# Substitutions in a minibinder against a short-chain dehydrogenase/reductase

The target was a short-chain dehydrogenase/reductase from Actinomycetes.

Target sequence: MTMPPSVVITGTSSGIGRASALALHARGFTVFAGVRDLADAEDLRATSGGGIVPVRIDVTDAESIATAVAQVEAATGMAGLAGLVNNAGSGAPWPMELVPLQVFREHLEVNLTGQLAVTQAFLPLIKRARGRIVNVGSEGGRITLPFLGPITVAKHGLVSVTDALRMELRPWGVQVSIVEPGATRSRAPVKLVDHGRRAVAELFTARGRADYGVTFLHVIEKIAAGHERTGSPPEVIARAVVQAMTAPRPRTRYPAGGHARLLTRLRRVLPDRAMDALFLRMLGVDRASSTGV

Starting binder sequence: FREILYDIQKAGERDPDLFVDGLEEFIEMLERILDEYSDDLTEDEEEEDREILKMAKKILKLLKPIQKEQRRARGE

In silico complex, binder last:
């Protein structure tokens, strides 16, 4: 009897990460469910009868990562790790002119550097199993909307990290894929709007509020409303993660949910100014510009 | 996706030079996917892509006369 394959998933307290943990467990994986606070994964452990194992992983904390690797290695032994799903991430909207550079660096640390740090730490176990890496990126790794610059910079960088790893790890038989979610139903739209209102009130300079405040809030509210109207449930994204982890020949890229397939294909063929015009129309900026929204 | 294609149509009506060539490339890309790579698509994805292709072709047919008229007005 071989041991069931094991997978590590980061950012499993909610959303895509939680749905992916449940979906991979249902496919027979032992799931090491990465969370920053172990209490956040207790319901996953209980619901699965112990088949989903909480692990503390803060992607920005090297000691946390090292401890998680030791825990997973102790449980998996010579079988190694069949998969790593890099899903942890966060972000907030900012005009690029106004984003504090420390906040910008923090976005990169979580959404880009931390993803690579986790990957580097688990790679010995992944190579042992000839396992797979699935990066959960975003359509924002291919397109950029106004005021989403800091997170989309990191998501674009993750595409490059994915491409490099895919080519470099080929001699070890390690397959690397990226899942590119579109709009997804979650608490993220509420958090986007709440953060945006607080930033305008408390963090923008007086000139920043005058230059951007109304338009910025209008755009983030339009983005949030679009997620509510057209967002896919996280289970749609989790199915792409399962396909990347389990298909005999995984695709390199899985646009999933919302309008991700359409928008990323348009980005490949439309010139920059056409994409700009499309996004500004979708966001109502051309109608709102006279009011400063 | 219908709303996005409607927004493309409206933006293209305003400035067809910006959109026509890209839409031609988009149509060619979808046609290649459907002809050569359809085995990589689910049934729902294939149906969606065929409908998008149909709509994109209609949009292109709408935009080309407008482009020609605008170019004529500019002496092109």

All structures and effects on binding described here are computed predictions, presumably reasonable but not measured.

## Glutamate 45 to alanine

The variant changing the binder's glutamate 45 to alanine looked, in the prediction, like neither a better nor a worse binder than the reference (the best design so far, here the starting one). Glu45, in the binder's third helix, had rested against the target's Arg261, which the shorter alanine only grazed. The binder's Glu48 and Asp49 already formed salt bridges with that arginine, which may have made another acid dispensable. The reference kept Glu45.

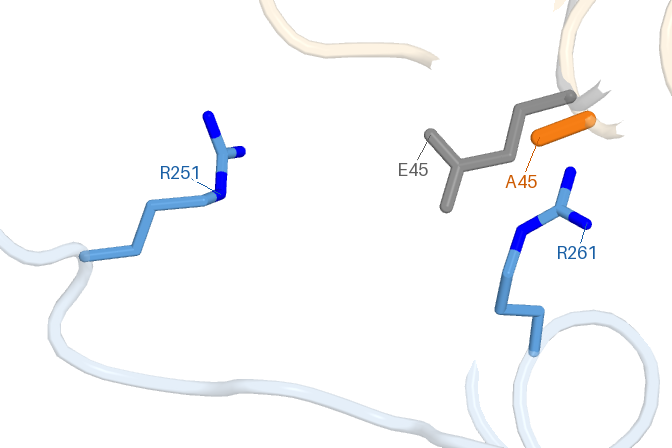
Glutamate 45 to alanine near the target's Arg251 and Arg261, with the old side chain gray, the new one orange and target residues blue. Throughout, dashed lines are the polar contacts of just the one model drawn; a bond that most other predictions lack is treated as absent in the text.

## Phenylalanine 26 to isoleucine

Changing phenylalanine 26 to isoleucine appeared strongly detrimental to predicted binding. From the second helix, Phe26 had lain against the target's Leu262, Arg265, Leu266 and Val269. Isoleucine kept Arg265 and Val269 but lost both leucines, and new contacts elsewhere, from the binder's Phe1 to the target's Leu262 and from its Glu48 to the target's Arg261, did not compensate. Although also hydrophobic, the shorter, branched side chain probably could not fill the space the ring had occupied. Phe26 stayed.

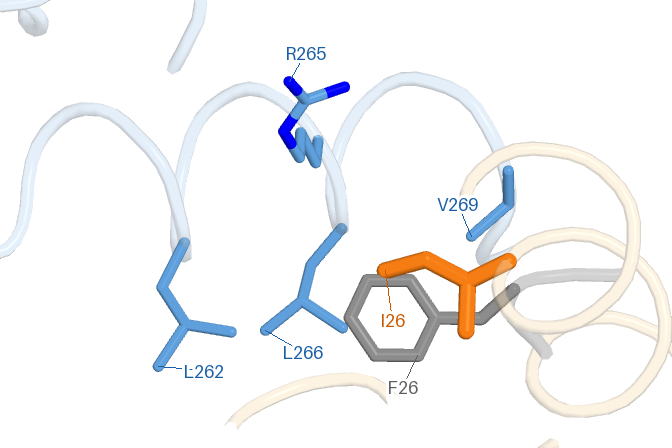
Phenylalanine 26 to isoleucine, with the target's Leu262, Arg265, Leu266 and Val269.

## Glycine 22 to alanine

Applied to the reference, glycine 22 to alanine was predicted to disfavor binding heavily. Gly22, a helical turn before Phe26, had only brushed the target's Val269 and Leu270, whereas alanine made firmer contact with Leu270. An added hydrophobic contact often helps, so the contacts alone did not explain the loss. Possibly the helix approached the target so closely here that even a methyl group disturbed the fit. Glycine was retained.

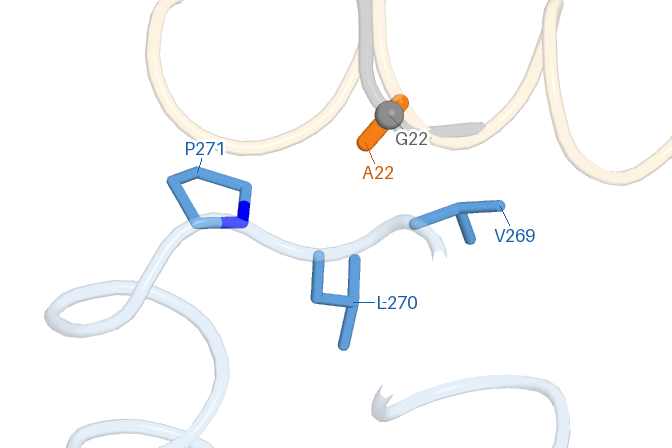
Glycine 22 to alanine, with the target's Val269, Leu270 and Pro271.

## Glycine 22 to phenylalanine

The glycine 22 to phenylalanine variant looked like a far worse binder than the reference in the model. It could not be placed reliably on the target, so its contacts were unknown. Together with the alanine result, this suggested that the gap beside the target's Val269 and Leu270 had little room for a side chain, let alone an aromatic ring. Gly22 again stayed.

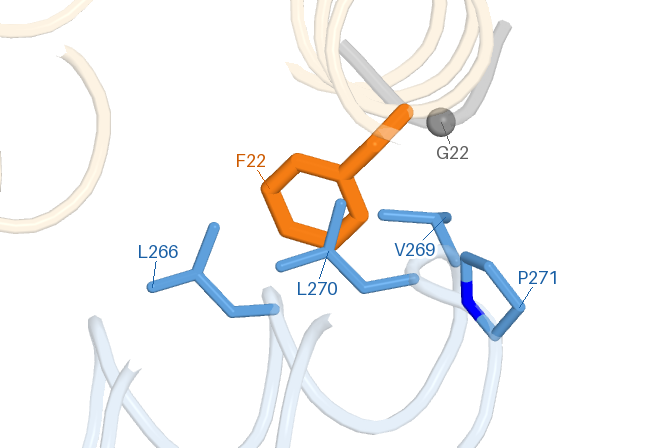
Glycine 22 to phenylalanine, laid onto the earlier design's pose, with the target's Leu266, Val269, Leu270 and Pro271.

## Glutamate 45 to glutamine

Glutamate 45 to glutamine appeared beneficial to predicted binding. Glutamine leaned on the target's Arg261 just as glutamate had, so no new contact accounted for the gain. One reading was that the neutral amide eased charge crowding near the binder's Glu48 and Asp49 while preserving the contact, whereas alanine had given up the charge and most of the contact together. This variant became the reference.

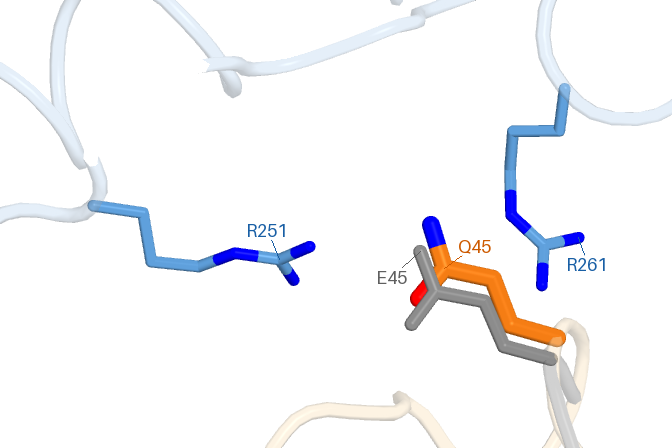
Glutamate 45 to glutamine, with the target's Arg251 and Arg261.

## Phenylalanine 19 to lysine

Introduced into the new reference, phenylalanine 19 to lysine sharply disfavored modelled binding. Phe19, in the second helix, had nestled against the target's Leu270, Ala274 and Ala277, while the lysine variant had no dependable bound arrangement. Those nonpolar residues offered nothing to pair with a positive charge, so the substitution probably both removed a hydrophobic anchor and imposed a cost for stripping water from lysine. Phe19 was kept.

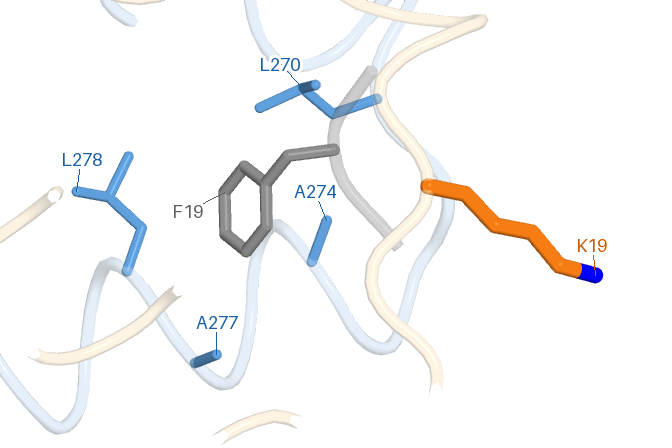
Phenylalanine 19 to lysine, laid onto the earlier design's pose, with the target's Leu270, Ala274, Ala277 and Leu278.

## Glutamine 45 to leucine

The glutamine 45 to leucine variant was predicted to be a much worse binder than the reference. Gln45 had lain against the target's Arg261, but with leucine the position of the whole binder became uncertain. A bulky, branched hydrocarbon may have suited this charged neighborhood poorly, where alanine had been small enough to tolerate and glutamate and glutamine had offered polar ends. Gln45 remained.

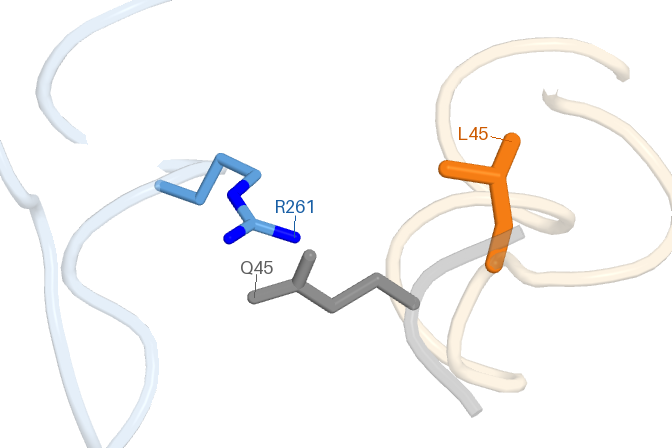
Glutamine 45 to leucine, with the target's Arg261.

## Glutamate 48 to arginine

Glutamate 48 to arginine appeared severely detrimental to computed binding. Glu48, in the third helix, had formed a salt bridge with the target's Arg261, and the variant yielded no trustworthy complex. Reversing the charge presumably replaced attraction with repulsion, though arginine's greater size could also have contributed. The reference kept Glu48.

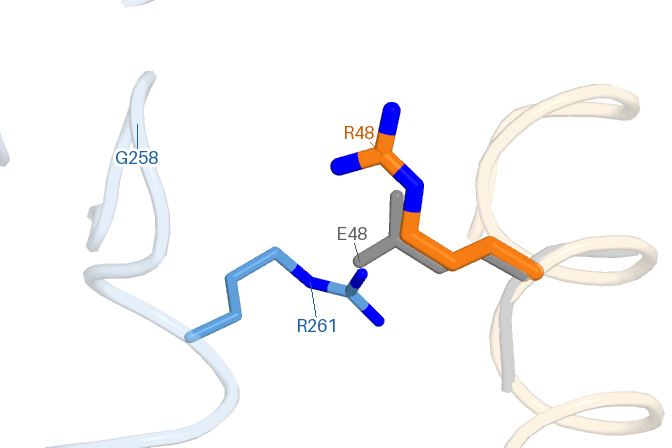
Glutamate 48 to arginine, laid onto the earlier design's pose, with the target's Gly258 and Arg261.

## Glutamate 25 to arginine

Applied to the reference, glutamate 25 to arginine favored predicted binding. Glu25, in the second helix, had rested against the target's Val269. Arginine preserved that contact and added a hydrogen bond to the valine's backbone. Its long side chain can lie along a nonpolar group while its tip donates a hydrogen bond to a carbonyl oxygen, which a charged glutamate cannot do. That plausibly explained the gain, and Arg25 was carried forward with Gln45.

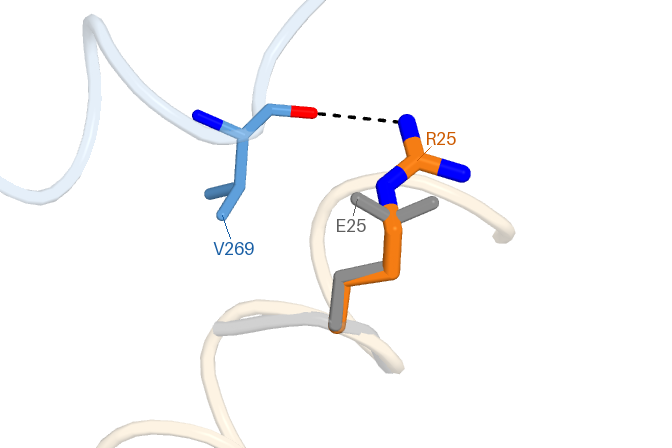
Glutamate 25 to arginine, with the target's Val269.

## Arginine 14 to tyrosine

The arginine 14 to tyrosine variant looked about equal to the reference in predicted binding. Arg14, in the first helix, had made only glancing contact with the target's Asp286, a loop residue, and tyrosine found no lasting partner. The position seemed too peripheral for the exchange to matter. Arg14 stayed.

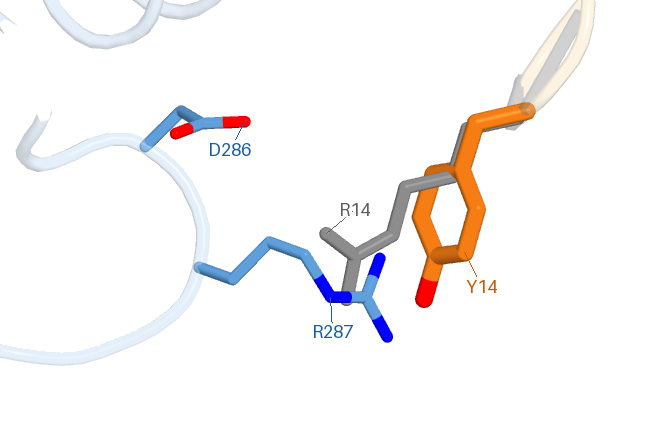
Arginine 14 to tyrosine, with the target's Asp286 and Arg287.

## Alanine 11 to tyrosine

Alanine 11 to tyrosine appeared highly detrimental to binding in the model. Ala11, in the first helix, had just skimmed the target's Arg281. Tyrosine reached the target's Ala277 and hydrogen-bonded to its Asp286, but the binder's Ile4 and Asp7 lost their packing against the target's Met282, and its Lys10 lost contact with the target's Arg281. The large ring probably wedged the helix out of place, costing more than its own contacts returned. Alanine was retained.

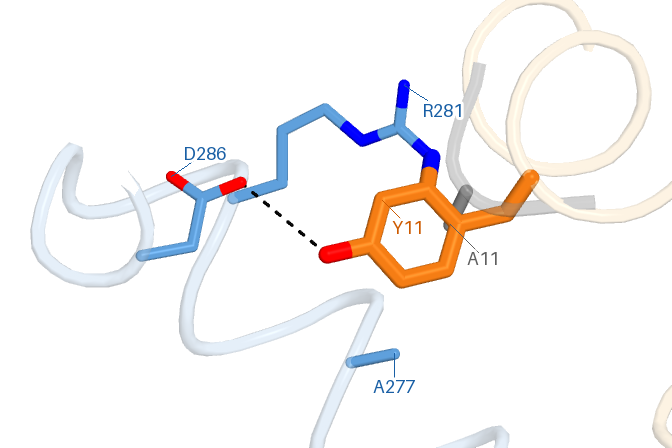
Alanine 11 to tyrosine, with the target's Ala277, Arg281 and Asp286.

## Tyrosine 37 to glutamate

Made in the reference, tyrosine 37 to glutamate was predicted to favor binding. Neither residue, in the second helix, touched the target consistently. Elsewhere, the binder's Arg32 came close to the target's similarly charged Arg268, and the binder's Ile4 lost contact with the target's Leu278, so the contacts did not explain the improvement. Added negative charge may have complemented this arginine-rich surface at a distance, or the binder's own fold may have benefited. Glu37 joined Arg25 and Gln45 in the reference.

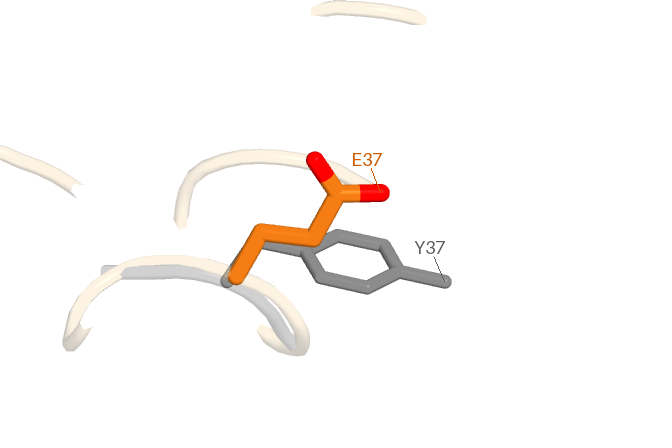
Tyrosine 37 to glutamate, with no target residue close enough to be drawn.

## Arginine 14 to glutamate

The arginine 14 to glutamate variant looked neither stronger nor weaker than the reference in modelled binding. Arg14 had grazed the target's Asp286 and Ala288, whereas glutamate formed a salt bridge with its Arg281. The binder's Ile4 also regained the target's Leu278, and its Arg32 was no longer near the target's Arg268. These attractive-looking changes brought no clear gain, perhaps because exposed salt bridges compete with water and the binder's Asp7 already paired with the same arginine. Arg14 was kept.

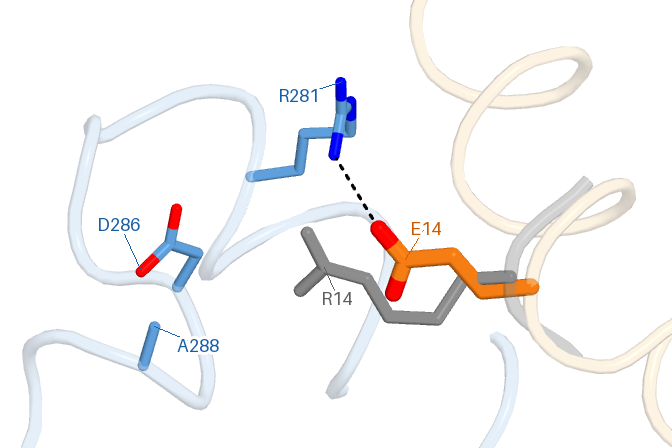
Arginine 14 to glutamate, with the target's Arg281, Asp286 and Ala288.

## Glutamate 3 to leucine

Glutamate 3 to leucine appeared inconsequential for predicted binding. Glu3, near the start of the first helix, had formed a salt bridge with the target's Arg229, while leucine made no persistent contact. The binder's Arg14 also came near the target's like-charged Arg287. The lost bridge seemed to have contributed little, as is common at the rim of an interface. Glu3 remained.

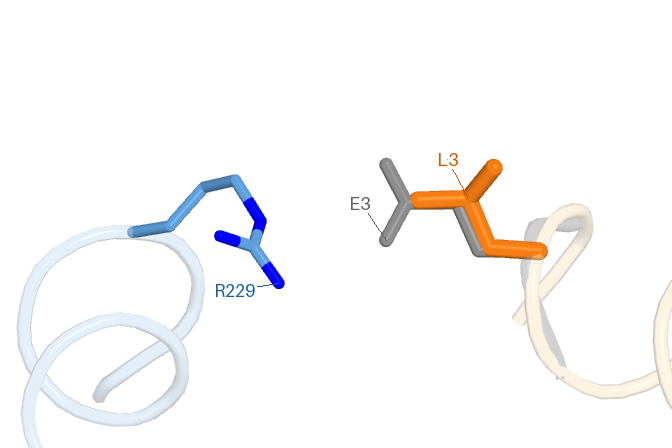
Glutamate 3 to leucine, with the target's Arg229.

## Aspartate 7 to asparagine

Applied to the reference, aspartate 7 to asparagine was computed to be binding-neutral. Asp7, in the first helix, had fitted against the target's Arg281 and Met282 and formed a salt bridge with the arginine. Asparagine kept the packing and made a hydrogen bond instead, while the binder's Arg32 no longer lay close to the target's Arg268. Shape and polarity apparently mattered more here than charge. Asp7 stayed.

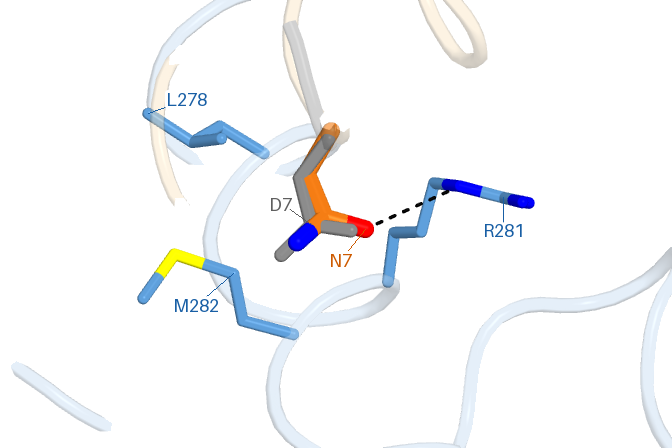
Aspartate 7 to asparagine, with the target's Leu278, Arg281 and Met282.

## The resulting design

The best design combined glutamate 45 to glutamine, glutamate 25 to arginine and tyrosine 37 to glutamate. It was predicted to bind far better than the starting design, with a confidently modelled interface. Arg25 still lay against the target's Val269, although its backbone hydrogen bond was not evident in this complex, leaving that explanation tentative.

Final binder sequence: FREILYDIQKAGERDPDLFVDGLERFIEMLERILDEESDDLTEDQEEEDREILKMAKKILKLLKPIQKEQRRARGE

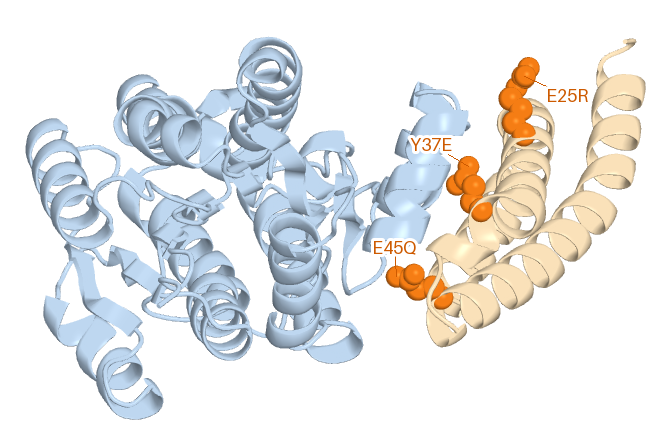
The whole final complex, with the target pale blue, the binder pale orange and side chains that differ from the start as orange spheres.

## What this target wants from a binder

The predictions favored large hydrophobic side chains at the center: the binder's Phe19 against the target's Leu270, Ala274 and Ala277, and its Phe26 against the target's Leu262, Leu266 and Val269. The binder's Ile4, Ile8, Leu18, Met29 and Ile52 extended this packing, though they were never varied. Close approaches called for small residues, glycine at binder position 22 and alanine at 11.

Around that core, the predictions favored acids facing the target's Arg261 and Arg265, supplied by the binder's Glu48 and untested Asp49, with neutral, polar glutamine at 45. Arginine was preferred to glutamate at binder position 25, and glutamate to tyrosine at 37, while positions 3, 7 and 14 tolerated the substitutions tried. The changes predicted to be worth avoiding were enlarging positions 11 or 22, shrinking the side chain at 26, placing positive charge at 19 or 48, and putting leucine at 45.